# Redesigning a minibinder for an Hpt domain, one step at a time

Target, an Hpt domain-containing protein from Isoptericola: MTDSIEARGAEQDRDIEVMARAAVFPRTAARASVDHQPGDLMTVARAWHDLVEDLEGDERAVERFATIWLDLLPRRLAACRRALVAGDDDTARVRLLTLHSSAAMLGLDRFAKIAWRCQDALDASATGTSSARHLARDMIAEAQVSAGLVRTVLSQARWSKR

Starting design, an 85-residue minibinder: MKEERIARIIRRLFRRFLRYYDEHPDRFNENDPDLREYIRLIRKVVDKKFSDEEVLELVKEIKNDPEAQEYFPFLEVIFFEILKE

This is the structural model for those sequences.
């Protein structure tokens, strides 16, 4: 039945721990991330409700969409970071567009905005080396918050199927 | 039946993306010629300039073109969950 022990540290296992071990990023000093939960959750939930409507009531398809997004997120972020470090601006622009548009479809507005700003910084070129890398760090930190939002809404969708 | 439903879903996902694109023009580089071409293509799909069969063929072409796939990340759920059957 519903195991609402969602706060259980069992989900700290290897996959979560791998993402948390990337906590070399200062963003893990999570002093700002808590402020956004209530409004952000409603925004994501509303976007998913609209997606369900677009998919003719198929809630499972939306859940699969979100799950695939979570599965691809670490690889997409790594590919984007590698392109930025290599100075491969054309590849980086495409990787950022991928991150931006997929997040927007799921209602992850803050993540999508940071990804778009990274792309904009690359287009400015004179500041691209420093500004885009700095924004990419912010984007990676926001990705952890966004993954948490997605996991939370997935948990609520299962609860709402009663 | 299945093809008609899949084409309908593809059109709705494209329409949802176009809505976001049209509502947030400041979030896209309008000088990117590849993006402009993809937006033009998406509008044709949404405007039903392609039959259901042509929409499915277009998506199969995107699935087989890694460079194109990067511009259509929202179709990955269709590639991996809906079309794999």
């Amino acid at each position: 039945m519903t195991d609402s022990i969602e706060a259980r540290g069992a989900e700290q296992d290897r996959d979560i721990e791998v993402m948390a071990r990337a906590a070399v990023f200062p963003r893990t000093a999570a002093r700002a991330s808590v402020d956004h939960q209530p409004g952000d959750l409603m925004t994501v939930a509303r976007a998913w409700h609209d997606l369900v409507e677009d998919l003719e009531g198929d809630e499972r398809a939306v859940e699969r969409f979100a799950t695939i997004w979570l599965d691809l997120l670490p690889r997409r972020l790594a590919a984007c970071r590698r392109a930025l470090v290599a100075g491969d601006d054309d590849t980086a622009r495409v990787r950022l567009l991928t991150l931006h548009s997929s997040a927007a479809m799921l209602g992850l507005d803050r993540f999508a905005k940071i990804a778009w700003r990274c792309q904009d910084a690359l287009d400015a070129s004179a500041t691209g080396t420093s500004s885009a890398r700095h924004l990419a760090r912010d984007m990676i930190a926001e990705a952890q918050v966004s993954a948490g939002l997605v996991r939370t809404v997935l948990s609520q969708a299962r609860w709402s199927k009663r | 039946m299945k093809e008609e439903r899949i084409a309908r879903i593809i059109r709705r996902l494209f329409r949802r993306f176009l809505r976001y694109y049209d509502e947030h023009p400041d979030r896209f580089n309008e000088n990117d010629p590849d993006l402009r071409e993809y937006i033009r293509l998406i509008r044709k799909v949404v405007d039903k300039k392609f039959s259901d069969e042509e929409v499915l063929e277009l998506v199969k072409e995107i699935k087989n073109d890694p460079e194109a796939q990067e511009y259509f990340p929202f179709l990955e759920v269709i590639f991996f969950e809906i079309l794999k059957e």

Every structure here, and every verdict on whether a change raises, lowers or preserves binding, was computed rather than measured.

## Step 1: R5→L

I'm planning to introduce R5→L in helix 1 of the starting design, which serves as the first reference. What happens to binding?

Result: Binding is predicted to decrease, and by a lot. In the reference, the binder's R5 forms a salt bridge with the target's D58. Leucine has no charge to offer that aspartate, which probably explains much of the loss. The model doesn't settle on a reliable placement for the variant, so there are no new contacts to read. R5 stays.

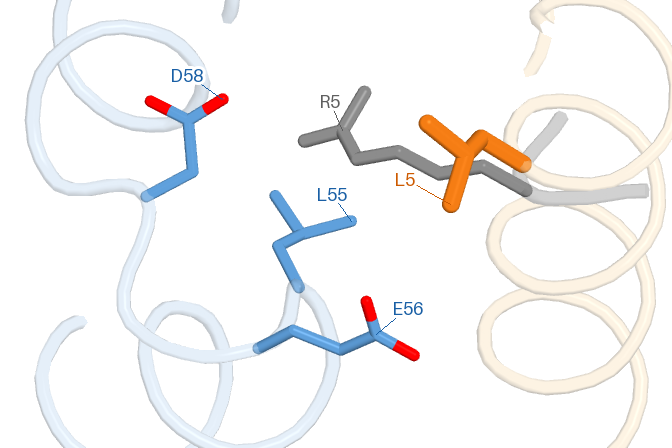
The R5→L substitution near the target's L55, E56 and D58, with the variant laid onto the earlier design's pose; the old side chain is gray, the new one orange and the target's residues blue. Throughout, dashed lines are the polar contacts of just the one model drawn; some don't hold up in repeat predictions, and the text doesn't count them.

## Step 2: E81→K

Hey, E81→K in helix 5, a full reversal of charge: good idea or bad idea for binding?

Result: Neither, really; predicted binding holds about steady. In the reference, E81 lies against the target's R64 and I68 and forms a salt bridge with R64. The new lysine pairs with the target's D58 instead. Elsewhere on the binder, I9 gains contact with E56 and F80 with R64. The likely reason for the tie is that this patch of the target carries both charges, so either sign can find a partner. The reference keeps E81.

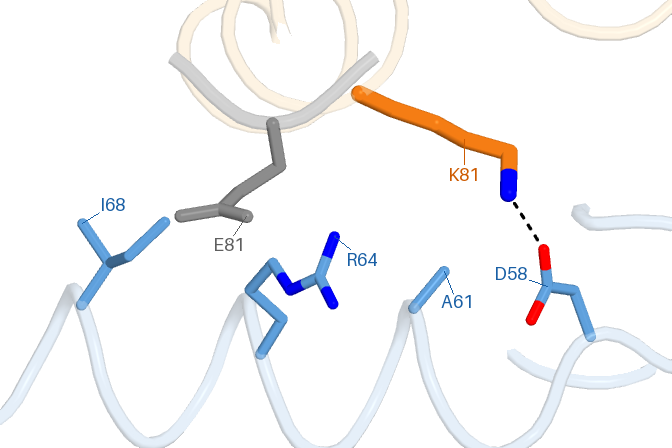
The E81→K substitution, with the target's D58, A61, R64 and I68.

## Step 3: R8→Q + R16→L + D26→E + R27→L

Is the target predicted to be bound less tightly after R8→Q, R16→L, D26→E and R27→L are made together, two in helix 1 and two in the loop that follows?

Result: Yes, less tightly, according to the prediction. In the reference, R8 forms a salt bridge with the target's E56, and R16 forms one with D54 while its side chain also hydrogen-bonds to the backbone of A47 and M105. R27 rests on W116, and D26 has only marginal contact there. The set removes three positive charges, two of them paired with target acids, which may be why it suffers. With four substitutions at once and no dependable pose, none can be singled out. All four are dropped.

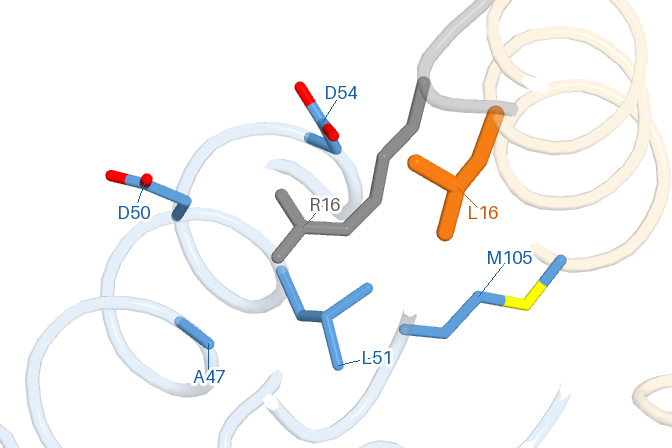
The R16→L substitution from this set, with the target's A47, D50, L51, D54 and M105.

## Step 4: L13→Q

Claim: the L13→Q variant, changed in the middle of helix 1, and the reference bind the target about equally. True or false?

Result: False; the variant is predicted to bind worse. L13 makes only light contact with the target's L51, L55 and M105, but all three are hydrophobic. Glutamine brings a polar group to that greasy neighborhood, a plausible reason for the drop. No trustworthy pose emerges for the variant, so its actual contacts are unknown. The reference keeps L13.

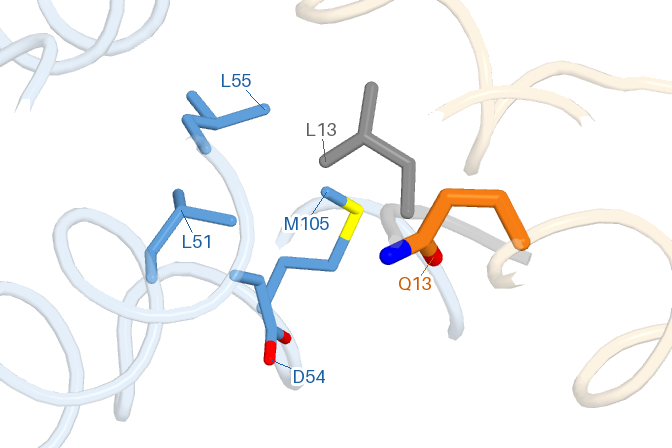
The L13→Q substitution, with the target's L51, D54, L55 and M105.

## Step 5: E70→Q

I'm planning to introduce E70→Q in helix 4. What happens to binding?

Result: Binding is expected to stay put. In the reference, E70 lies against the target's V94, forms a salt bridge with R95, and hydrogen-bonds to T98 through both its side chain and its backbone. Glutamine keeps the contact with V94 and the backbone bond to T98, and swaps the salt bridge for a hydrogen bond to R95. Small contacts also appear elsewhere, with L13 and V77 touching L55 and E76 touching F65. Glutamine is close to glutamate in size and still polar, which fits the even result. E70 remains in the reference.

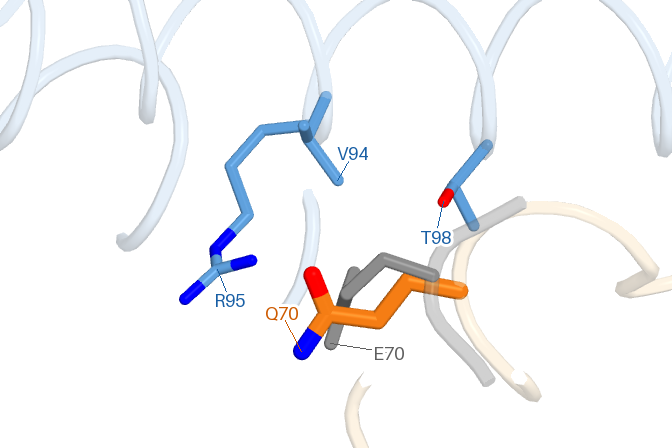
The E70→Q substitution, with the target's V94, R95 and T98.

## Step 6: R16→L

Hey, R16→L on its own: good idea or bad idea for binding?

Result: Bad idea; predicted binding drops. R16 pairs with the target's D54, packs against L51 and M105, and reaches the backbone of A47 and M105. Leucine could suit the hydrophobic neighbors but can't answer the charge on D54, the probable weak point. The variant has no reliable pose. In the prediction this substitution alone is enough to hurt, though what its three companions in step 3 contributed stays open. R16 is retained.

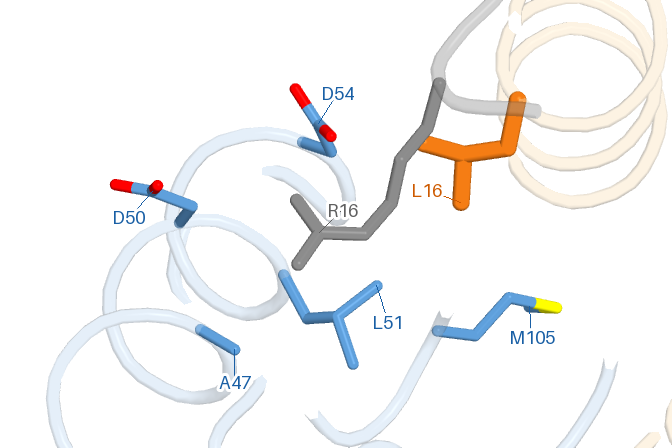
The single R16→L substitution, with the target's A47, D50, L51, D54 and M105.

## Step 7: R16→M

Is the target predicted to be bound less tightly after R16→M, which puts a longer, flexible hydrophobic chain at the same position?

Result: Yes, much less tightly, the model predicts. Methionine is unbranched like arginine's reach toward its tip, but it carries no charge, so the salt bridge with the target's D54 has no replacement. That shared loss would account for both the leucine and methionine results. Again the variant's pose can't be trusted, and the reference keeps its arginine.

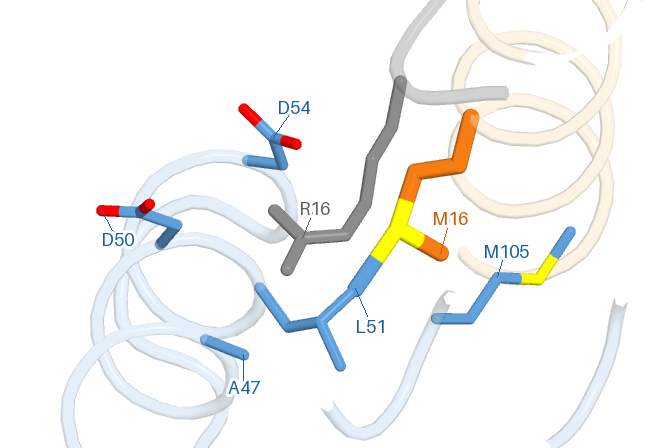
The R16→M substitution, with the target's A47, D50, L51, D54 and M105.

## Step 8: R16→Y

Claim: the R16→Y variant and the reference bind the target about equally. True or false?

Result: False; the variant is predicted to bind far worse. Tyrosine is large and has a hydroxyl that can hydrogen-bond, yet it is neutral at physiological pH. Leucine, methionine and tyrosine differ in shape and polarity, but all three lack the positive charge that faces the target's D54. With no dependable pose here either, that remains an inference. R16 stays put.

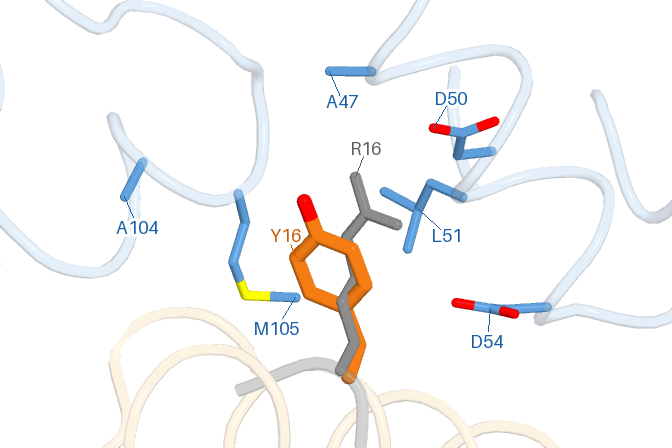
The R16→Y substitution, with the target's A47, D50, L51, D54, A104 and M105.

## Step 9: R12→I

I'm planning to introduce R12→I, one helical turn before R16. What happens to binding?

Result: Binding is predicted to stay about the same. R12 forms a salt bridge with the target's E56, and its side chain hydrogen-bonds to the backbone of D54. Isoleucine gives up both but still packs against D54 and adds contact with L55. A hydrophobic partner nearby may compensate for the lost charge. Not every arginine on this helix seems to carry the same weight, then. The reference keeps R12.

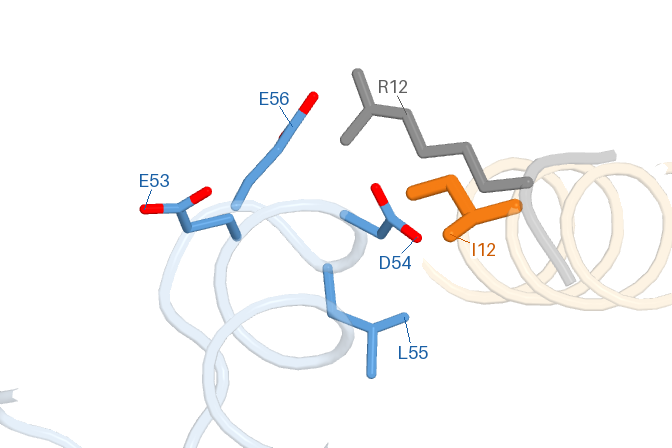
The R12→I substitution, with the target's E53, D54, L55 and E56.

## Step 10: F80→Y

Hey, F80→Y in helix 5: good idea or bad idea for binding?

Result: Good idea; predicted affinity rises. F80 only grazes the target's I68, while Y80 packs against it properly. Tyrosine keeps the aromatic ring, so it can still make that hydrophobic contact. One improved contact is a thin explanation for the gain, and the rest of it isn't visible in the contacts. Y80 is carried forward into the new reference.

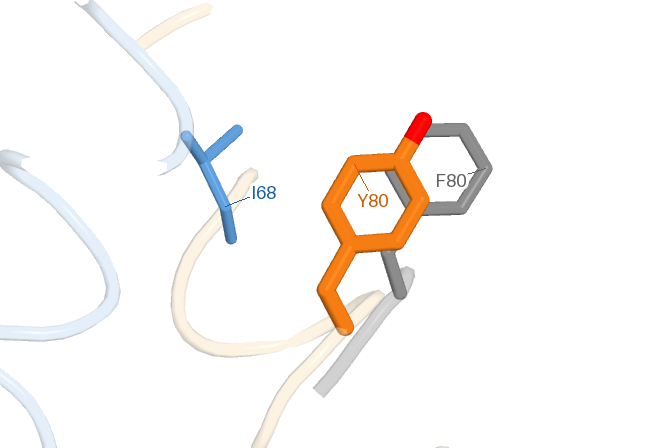
The F80→Y substitution, with the target's I68.

## Step 11: E70→M + Y71→L + P73→F + E76→F

Is the target predicted to be bound less tightly after E70→M, Y71→L, P73→F and E76→F go in together, around the junction of helices 4 and 5?

Result: No, more tightly, by prediction. Yet the local contacts shrink. In the reference, E70 hydrogen-bonds to the target's T98, Y71 packs on V94 and L97, P73 touches T98 and S102, and E76 pairs with the target's R76. M70 and L71 now make only faint contact, and F73 and F76 none that persists.

The binder also shifts on the target. Y20 gains contact with S101, H24 with W116, and the R27 side chain bonds to the backbone of W116, while R16 loses its contacts with A47, L51 and M105. The contacts don't clearly explain the improvement, and credit can't be divided among the four. All of them enter the reference.

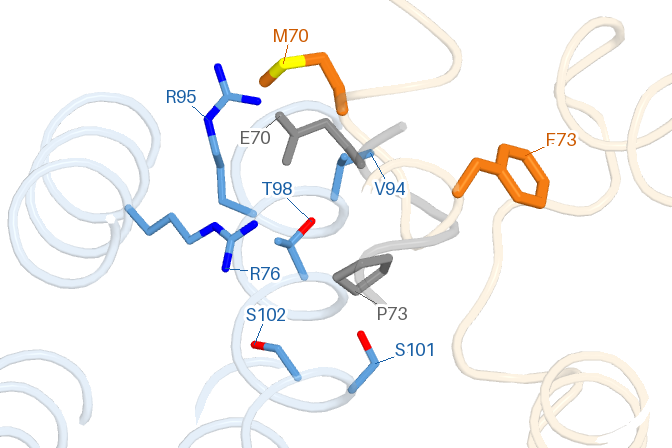
The E70→M and P73→F substitutions, with the target's R76, V94, R95, T98, S101 and S102.

## Step 12: R27→T

Claim: the R27→T variant, changed in the loop after helix 1, and the reference bind the target about equally. True or false?

Result: False; the variant is predicted to bind worse. R27 forms a salt bridge with the target's D120, hydrogen-bonds to Q119 and lies against W116. Threonine keeps the backbone bond to Q119, adds a hydrogen bond to W116 and touches H100, but it is too short and uncharged to replace the pairing with D120. Nearby, Y20 loses H100 and S101, and H24 loses W116. The lost charge and reach are the likeliest cause. R27 is kept.

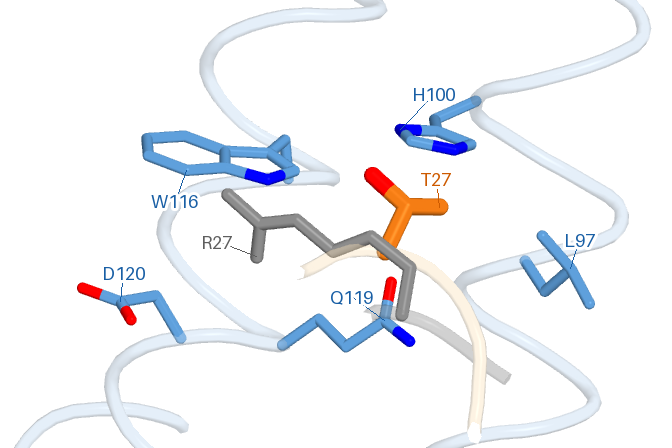
The R27→T substitution, with the target's L97, H100, W116, Q119 and D120.

## Step 13: H24→N

I'm planning to introduce H24→N, in the loop just after helix 1. What happens to binding?

Result: Binding is predicted to increase. Both the old histidine and the new asparagine pack on the target's W116, so that contact doesn't separate them. What changes is next door, where the backbones of D26 and R27 now hydrogen-bond to the target's R93. Those added bonds may be what helps. N24 joins the reference.

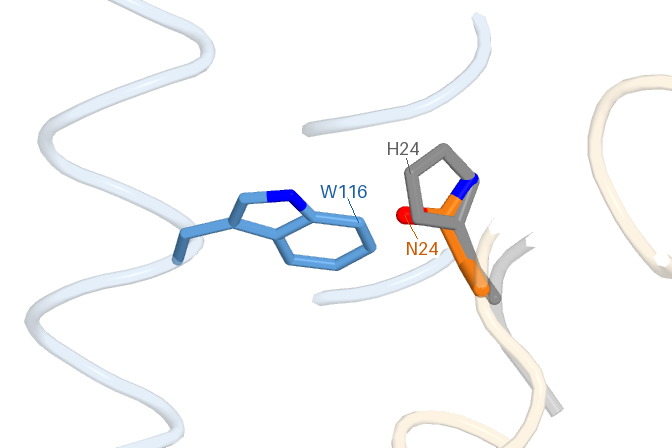
The H24→N substitution, with the target's W116.

## Step 14: F79→Y

Hey, F79→Y in helix 5, a single added hydroxyl: good idea or bad idea for binding?

Result: Bad idea; binding is predicted to drop sharply. F79 sits among the target's L51, L55, F65 and M105, and Y79 keeps no lasting contact with any of them. A polar hydroxyl probably fits poorly in such a hydrophobic cluster. The losses spread, as R5 gives up its salt bridge with D58 and R27 its bonds to R93 and Q119. A new backbone bond from M70 to T98 doesn't make up for it. F79 stays.

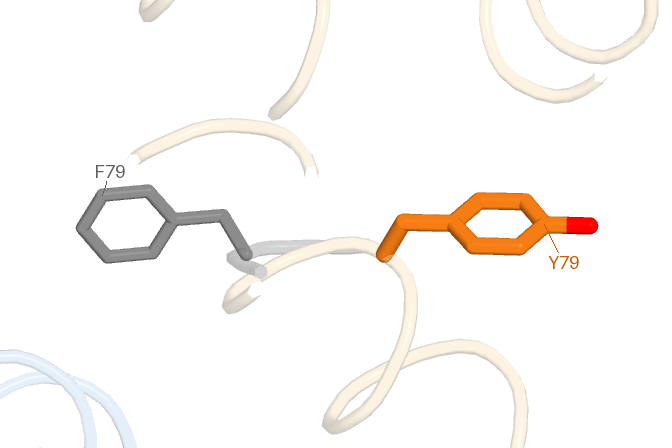
The F79→Y substitution, with the old binder laid onto the new pose and no target residue close enough to be drawn.

## Step 15: Y20→L

Is the target predicted to be bound less tightly after Y20→L in helix 1?

Result: No, about equally tightly, as far as the model can tell. Y20 hydrogen-bonds to the target's H100 and packs on H100, S101 and W116. Leucine keeps only W116, and N24 loses its own contact there. On contacts alone a loss would seem likelier, so the tie isn't well explained; perhaps the hydrophobic contact with W116 matters most. The reference keeps Y20.

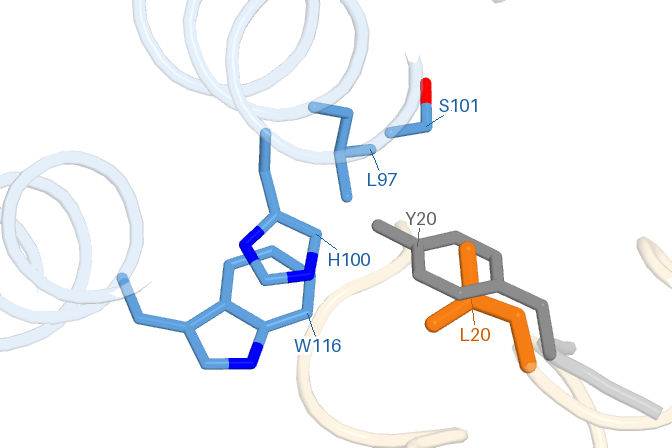
The Y20→L substitution, with the target's L97, H100, S101 and W116.

## The final design

The overall best is the reference from step 13, which carries H24→N, E70→M, Y71→L, P73→F, E76→F and F80→Y. It is predicted to bind far better than the starting design.

Final design: MKEERIARIIRRLFRRFLRYYDENPDRFNENDPDLREYIRLIRKVVDKKFSDEEVLELVKEIKNDPEAQMLFFFLFVIFYEILKE

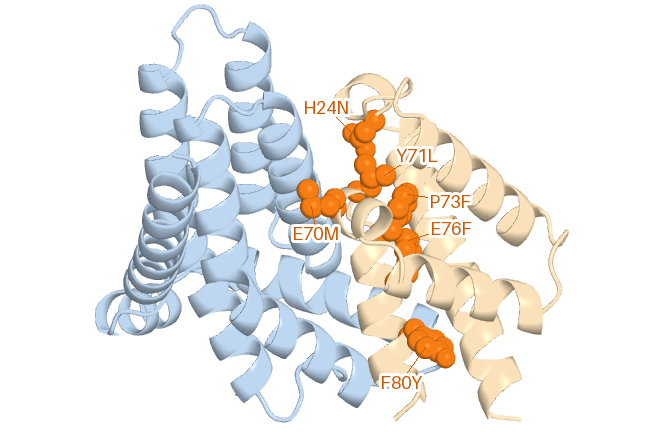
The whole final complex, with the target in pale blue, the binder in pale orange and the side chains that differ from the start shown as orange spheres.

## What this target wants from a binder

The predictions favor a binder that meets the target's acidic patch with positive charge. R5 facing D58 and R16 facing D54 look hardest to replace: leucine is predicted to do poorly at 5, as are leucine, methionine and tyrosine at 16. R8 also pairs with E56, but it was never tested alone. R12 tolerates isoleucine, at least in the starting design.

Beside that patch, the target's L51, L55, F65 and M105 call for purely hydrophobic side chains. Phenylalanine suits position 79 and leucine suits 13; the predictions advise against a hydroxyl at the first or an amide at the second. L75, I78 and I82 extend this hydrophobic face in the final model, though they were never varied. Position 80, at the edge by I68, welcomes tyrosine.

At the far end, a long, positively charged side chain at 27 is favored for reaching D120 and Q119, with asparagine at 24 beside W116. Position 20 accepts tyrosine or leucine.

Positions 70 and 81 tolerated polar or charge swaps in the starting design. The hydrophobic set at 70, 71, 73 and 76 is favored only as a group, and which of its members matter is still unknown.